# Shaping a nanobody against a PadR regulator

The target is a PadR family transcriptional regulator from Actinomycetota.

Target sequence: MPTSDRTAQLRKGVLELAILAVLDRDECYSIEIIDRLGEHPALTATPGTVYPLLARLDKAEKVATRWAEAPGGPPRKYYRLTDEGRAALAEGSTAWTALSGAMHHILHLEGTE

Starting nanobody: EVQLVESGGGLVQPGGSLTLSCAASGFTSSSDSYAWYRQAPGKKRELVAGIYSGGEIDYMDSVKGRFTISRDNAKNSVYLQMNSLRAEDTAVYYCARFRYEDGSDYAGDYSWGQGTLVTVSS

Backbone model:
């Protein structure tokens, strides 16, 4: 279905903001981030999608990482928001609110709600 | 499989130095991650230092500035240089090797050495 390409484009921008929001609540390793996104079917993402987004956020210094012991297994890489990441979350949240409001009106043809 | 052999442990006085070595053999890769753990009598095993894929290095807070982890891929060896040793550093030190799966921060397979004893005593 060709609609998955457009959905993937929209989701990619939304997923990055969603990852920042997940990390604002608590430090997480990658599988926890994927699980938290998956609580919302529209935000469900695979490791192949999430890991490049995390790498980009790390390179942009919006997240920081540390390696820590994990129960019953090898060390895991944990992600936390930086000050730059919190600023990006705040800016992205404001932009999303404006954009989603505009799209709500356009798609509903104003006055139908 | 991968075999890990630690060496370099011993008895040292406080303020002294030791270099631990971990020789890896078998099915190794330059992208493997390695870490040093330690376990003191009656205490939980703790992560001391790690050198991870991509070259990232991390230390537990109490050893930062005193210990240095390094690797030599040509010799398949990992080292822990321990300086300014303290009594609380007394433990059995273990080398571990991790291989993280594609795109994952979880290693599906890992190996441990037999350990080397470090005793810091005056």
């Amino acid at each position: 279905m060709p609609t998955s390409d457009r959905t993937a484009q929209l989701r990619k921008g939304v997923l990055e903001l969603a990852i920042l929001a997940v990390l604002d609540r608590d430090e997480c390793y990658s599988i926890e981030i994927i699980d938290r996104l998956g609580e919302h079917p529209a935000l469900t993402a695979t490791p192949g999608t999430v890991y490049p987004l995390l790498a980009r956020l790390d390179k942009a210094e919006k997240v920081a990482t540390r390696w820590a012991e994990a129960p019953g297994g090898p060390p895991r890489k944990y992600y936390r928001l930086t000050d730059e990441g919190r600023a990006a979350l705040a800016e992205g949240s404001t932009a999303w609110t404006a954009l989603s409001g505009a799209m709500h009106h356009i798609l509903h043809l104003e006055g139908t709600e | 499989e991968v075999q890990l052999v630690e060496s370099g442990g011993g008895l040292v006085q406080p303020g002294g130095s030791l270099t631990l070595s971990c020789a890896a053999s078998g099915f190794t890769s330059s992208s493997d991650s390695y870490a040093w753990y330690r376990q003191a009598p009656g205490k939980k095993r703790e992560l001391v230092a790690g050198i991870y894929s991509g070259g990232e290095i991390d230390y537990m807070d109490s050893v930062k500035g005193r210990f240095t982890i390094s690797r030599d891929n040509a010799k398949n060896s990992v080292y822990l240089q321990m300086n300014s040793l303290r009594a609380e550093d007394t433990a059995v030190y273990y080398c571990a090797r991790f291989r993280y799966e594609d795109g994952s921060d979880y290693a599906g397979d890992y190996s441990w050495g037999q350990g080397t004893l470090v005793t810091v005593s005056s």

The target's site spans strand residues Trp67, Arg76, Lys77 and Tyr79, a loop carrying Pro74 and Pro75, and helical residues including Ser30 and Tyr51. The nanobody meets it mainly through its CDR2 and CDR3 loops. Numbering runs sequentially along each chain, without an antibody scheme.

All structures and outcomes here are computed predictions, with no experiment to confirm them. Each candidate makes swaps in the parent sequence, the best nanobody so far, and is compared with it.

## 1. What does S104G do in CDR3?

S104G leaves the predicted chance of binding about the same and is not kept. The binder's Ser104 rests against target Tyr51, whereas glycine only grazes the target. Neighbouring residues gain hydrogen bonds to target Ile31, Tyr51 and Tyr79, while binder Asp58 loses its bond to the target's Trp67 backbone. These changes may offset each other.

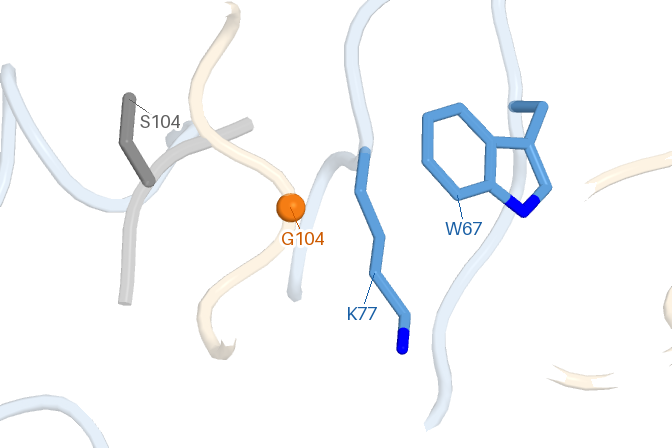
S104G near target Trp67 and Lys77, with the old binder laid onto the new pose, the old side chain gray, the new residue orange and the target blue. Each close-up shows one of several predicted models, with close polar atoms joined by dashes; the discussion ignores those that don't recur across predictions.

## 2. How does G103Q + D105S + Y110R fare?

By the model, G103Q + D105S + Y110R is less likely to bind. In the parent sequence, Asp105 hydrogen-bonds to target Ser30, while Gly103 and Tyr110 lightly touch target Tyr51 and Gly73. The candidate cannot be placed reliably, so the cause remains open, and these CDR3 swaps are dropped.

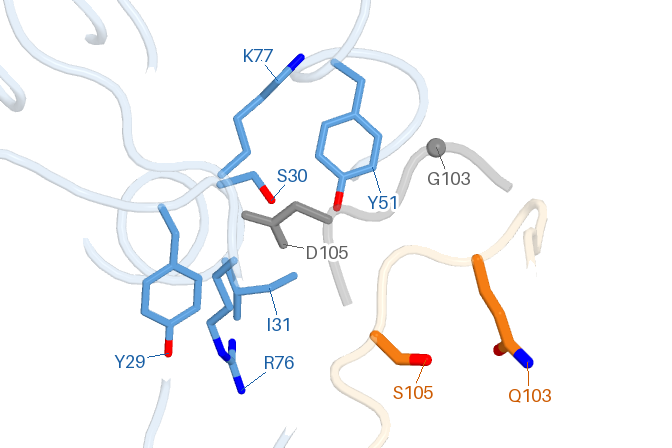
D105S and G103Q overlaid on the parent pose, near target Ser30 and Tyr51.

## 3. What about D105Y alone?

D105Y makes binding far less likely in the model and is discarded. A small, charged side chain beside target Ser30 becomes a large aromatic one. The ring may crowd this polar spot, though there is no dependable structure to check.

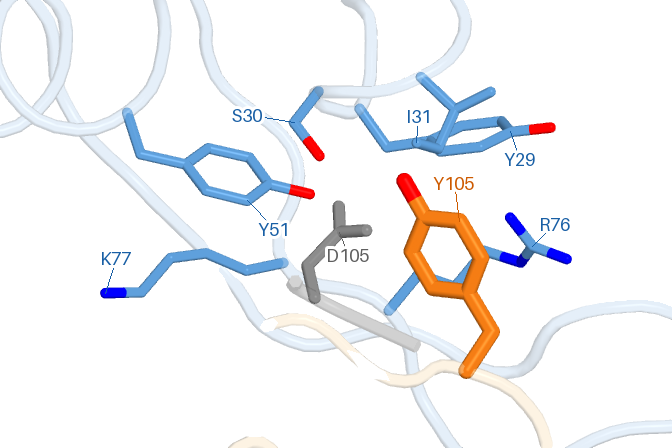
D105Y overlaid on the parent pose, near target Ser30, Ile31 and Tyr51.

## 4. What follows from Y52F + F98L + D105S?

Y52F + F98L + D105S is predicted to be far less likely to bind, so the parent sequence stays. Its CDR2 Tyr52 lies against target Trp67 and Pro75, and its CDR3 Phe98 against target Pro74 and Pro75. Aromatic faces suit proline rings, so losing Phe98 could matter. With no trustworthy pose, that cannot be separated from the other swaps.

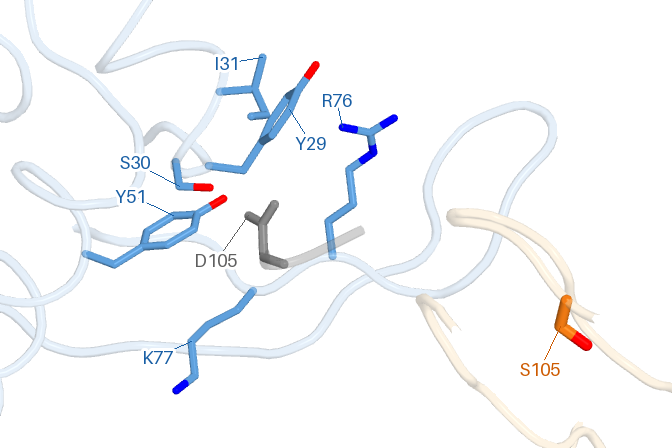
D105S placed on the parent pose, beside target Ser30 and Lys77.

## 5. Does S104T change the picture?

With S104T, the nanobody is more likely to bind, by the model, and this becomes the parent sequence. Threonine adds a methyl group and keeps serine's contact with target Tyr51. Next door, binder Asp105 gains a hydrogen bond to that tyrosine and settles against target Trp67 and Arg76. The branched side chain may steady the loop in a closer fit.

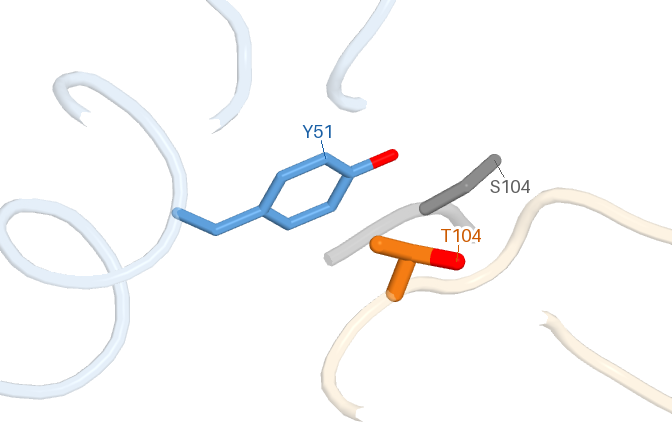
S104T beside target Tyr51.

## 6. What comes of F98V + Y100W + G103M?

The model finds F98V + Y100W + G103M far less likely to bind, and it is set aside. The binder's Tyr100 had nestled against target Trp67 and Pro75, hydrogen-bonding to the proline's backbone. Tryptophan lacks tyrosine's hydroxyl, valine offers the target prolines less surface, and methionine adds bulk near target Tyr51. Any could contribute, and no clear binding mode emerges.

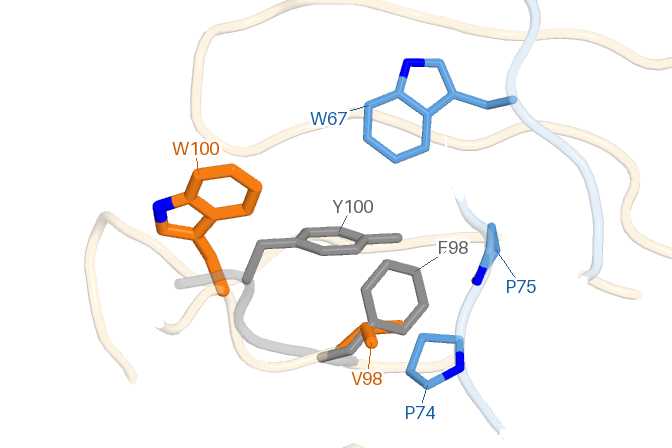
Y100W and F98V on the parent pose, with target Trp67, Pro74 and Pro75.

## 7. Where does E56Y + D58E + G108Y lead?

Predicted binding is far less likely with E56Y + D58E + G108Y, which is not kept. In the parent's CDR2, Glu56 forms a salt bridge with target Lys77, and both it and Asp58 hydrogen-bond to target Trp67. The swaps remove the first charge, lengthen the second side chain and add a ring near target Pro74. Lost pairing or crowding is plausible, but the pose is uncertain.

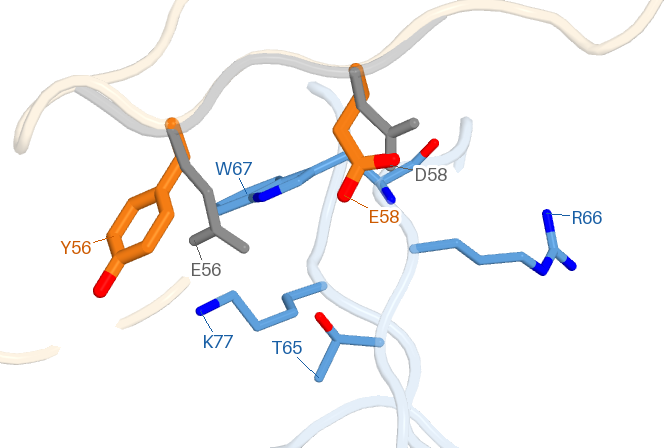
E56Y and D58E on the parent pose, near target Trp67 and Lys77.

## 8. How does D58W + Y100W + D105Q compare?

D58W + Y100W + D105Q is much less likely to bind, the model says, and is dropped without a reliable pose. Each replaced residue made hydrogen bonds: Asp58 to target Trp67, Tyr100 to target Pro75, and Asp105 to target Ser30, Tyr51 and Lys77. Larger side chains may not reproduce that geometry.

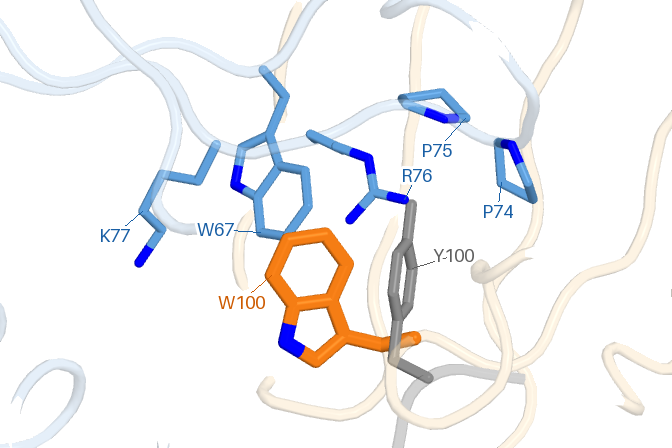
Y100W overlaid on the parent pose, near target Trp67 and Pro75.

## 9. What happens with Y52L + E56Y + Y106Q?

For Y52L + E56Y + Y106Q, the computed likelihood of binding falls sharply, and the parent sequence stands. The binder's Tyr106 had only skimmed the target, so suspicion falls on CDR2, which loses a ring beside target Trp67 and a charge beside target Lys77. No firm placement is available to test this.

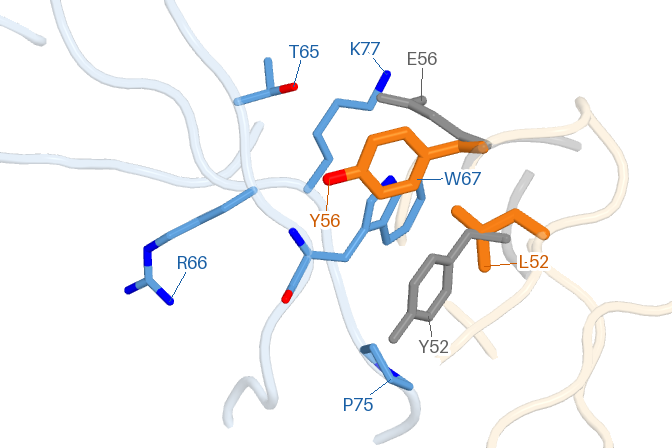
E56Y and Y52L on the parent pose, with target Trp67, Pro75 and Lys77.

## 10. And with Y52L + G103F + Y106K?

Y52L + G103F + Y106K is also far less likely to bind in the model and is left behind. Leucine again replaces the ring facing target Trp67 and Pro75, while CDR3 gains bulk and positive charge. The repeated swap hints that binder position 52 prefers an aromatic, but it is never isolated and the pose is unresolved.

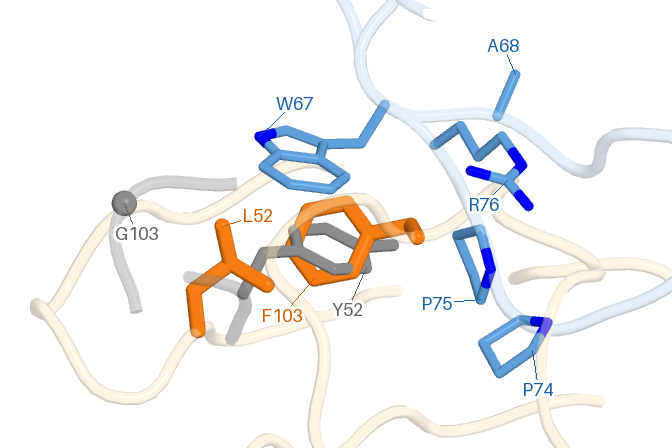
Y52L and G103F on the parent pose, with target Trp67 and Pro75.

## 11. What does Y52F + D58L + D105S do?

By the model, Y52F + D58L + D105S is more likely to bind, and it becomes the parent sequence. The binder's Phe52 preserves the contacts with target Trp67 and Pro75. Its Leu58 gives up a hydrogen bond but lies across target Trp67, Ala68 and Pro75, a nonpolar patch that should suit leucine. Its Ser105 keeps a hydrogen bond to target Tyr51 and meets target Ile31.

The pose shifts too, bringing framework Met60 against target Glu69. No single swap can take the credit. Since candidate 4 also carried Y52F + D105S, their company evidently matters.

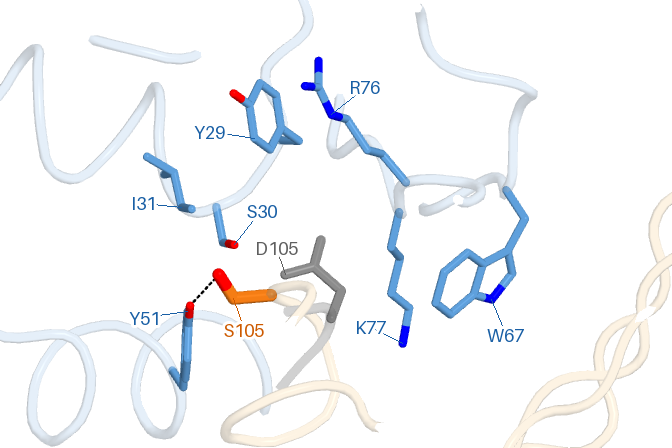
D105S among target Ser30, Ile31, Tyr51 and Lys77.

## 12. How does CDR3 respond to D102E + T104G + Y106E?

D102E + T104G + Y106E raises the predicted likelihood of binding and is carried forward. Binder position 102 moves from target Tyr51 to Ala55. Position 106 leaves target Pro74 for Tyr29 and a salt bridge with Arg76.

The binder's Gly104 makes little contact, but its Gly103 and Ser105 gain hydrogen bonds to target Tyr79 and Ser30, respectively. Charge pairing and a more pliable backbone may work together here.

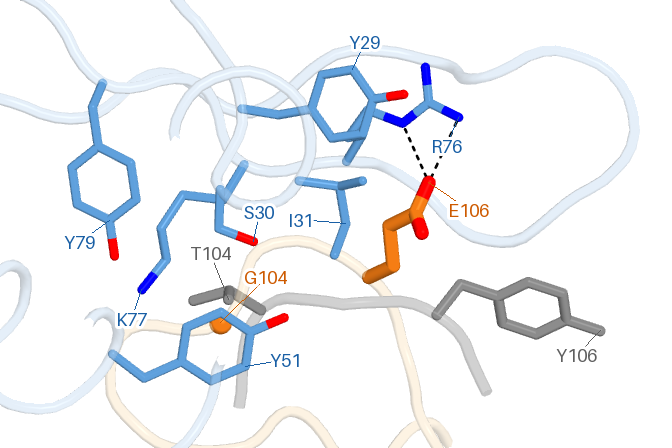
T104G and Y106E near target Tyr29, Ser30, Arg76 and Tyr79.

## 13. What is the effect of Y100I?

Y100I leaves the nanobody far less likely to bind, by the model, and is rejected. Isoleucine still touches target Trp67 but cannot make tyrosine's hydrogen bond to the target's Pro75 backbone. New contacts elsewhere do not compensate. This lone swap suggests that the hydroxyl, the ring that positions it, or both are important.

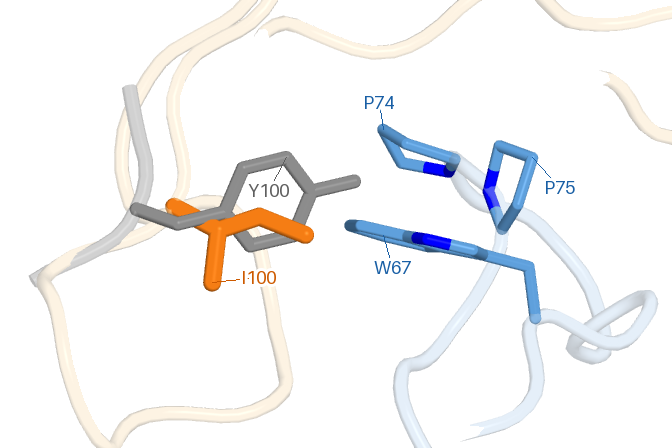
Y100I beside target Trp67, Pro74 and Pro75.

## 14. How does G103I play out?

Binding becomes far less likely in the model with G103I, so glycine stays. Its backbone hydrogen-bonds to target Tyr79 in the parent sequence. A branched side chain might obstruct that approach or restrict the loop's shape, although no convincing pose shows which.

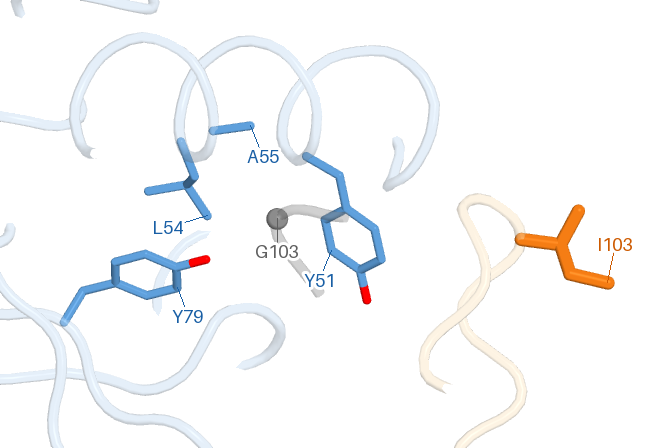
G103I on the parent pose, near target Tyr51, Leu54, Ala55 and Tyr79.

## 15. Does R99V make a difference?

R99V is about as likely to bind as the parent sequence, by the model, and is not adopted. Neither arginine nor valine contacts the target consistently from this CDR3 position, which fits the result.

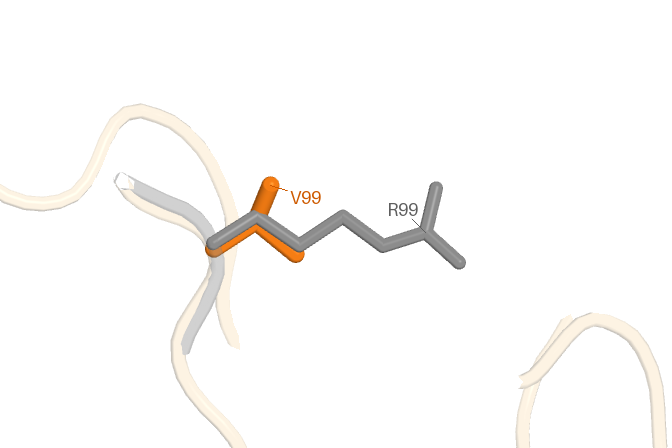
R99V, with no target residue close enough to draw.

## 16. What does E102D + S105D + E106Y bring?

The model makes E102D + S105D + E106Y less likely to bind, and the parent sequence is retained. Binder Asp102 returns to target Tyr51, and Tyr106 to target Pro74, giving up the salt bridge with target Arg76. Binder Asp105 still forms hydrogen bonds but lacks serine's links to the target's Lys77 backbone. Those losses may explain the decline.

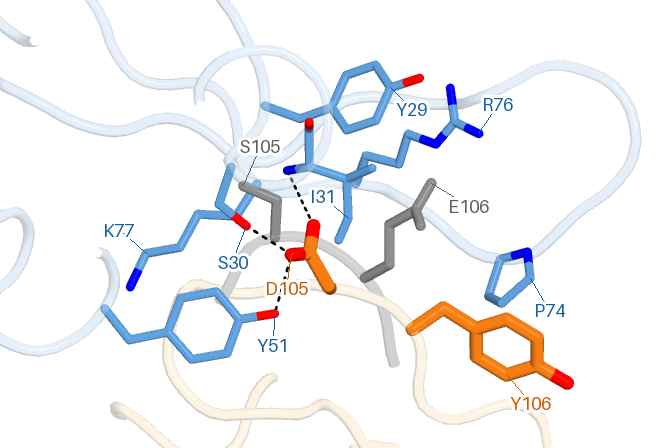
S105D and E106Y near target Ser30, Pro74, Arg76 and Lys77.

## What does this target want from a binder?

The best design is candidate 12, which differs from the start by Y52F + D58L + D102E + S104G + D105S + Y106E. It is predicted to be far more likely to bind than the starting nanobody, with moderate confidence in its modelled interface.

Final sequence: EVQLVESGGGLVQPGGSLTLSCAASGFTSSSDSYAWYRQAPGKKRELVAGIFSGGEILYMDSVKGRFTISRDNAKNSVYLQMNSLRAEDTAVYYCARFRYEEGGSEAGDYSWGQGTLVTVSS

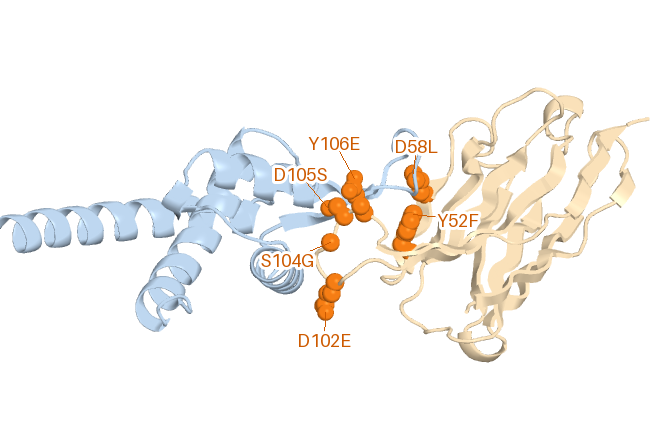
The final complex, with the target pale blue, the binder pale orange and side chains changed from the start as orange spheres.

The predictions favor aromatic and nonpolar cover for the target's Trp67, Pro74 and Pro75, supplied by binder Phe52, Leu58, Phe98 and Tyr100. The evidence is clearest for Tyr100, which also hydrogen-bonds to the target backbone.

Further along CDR3, they favor small and polar residues: Gly103 approaching target Tyr79, Ser105 bonding to target Ser30 and Lys77, and acidic Glu106 pairing with target Arg76. Support for the last two comes from grouped swaps. Binder position 104 accepts serine, threonine or glycine, with the preference seemingly depending on its neighbours.

The predictions argue against isoleucine at binder positions 100 and 103, and against tyrosine at 105. Removing the rings at 52 or 98, or putting tyrosine at 56, also looks risky, though those swaps appear only in combination.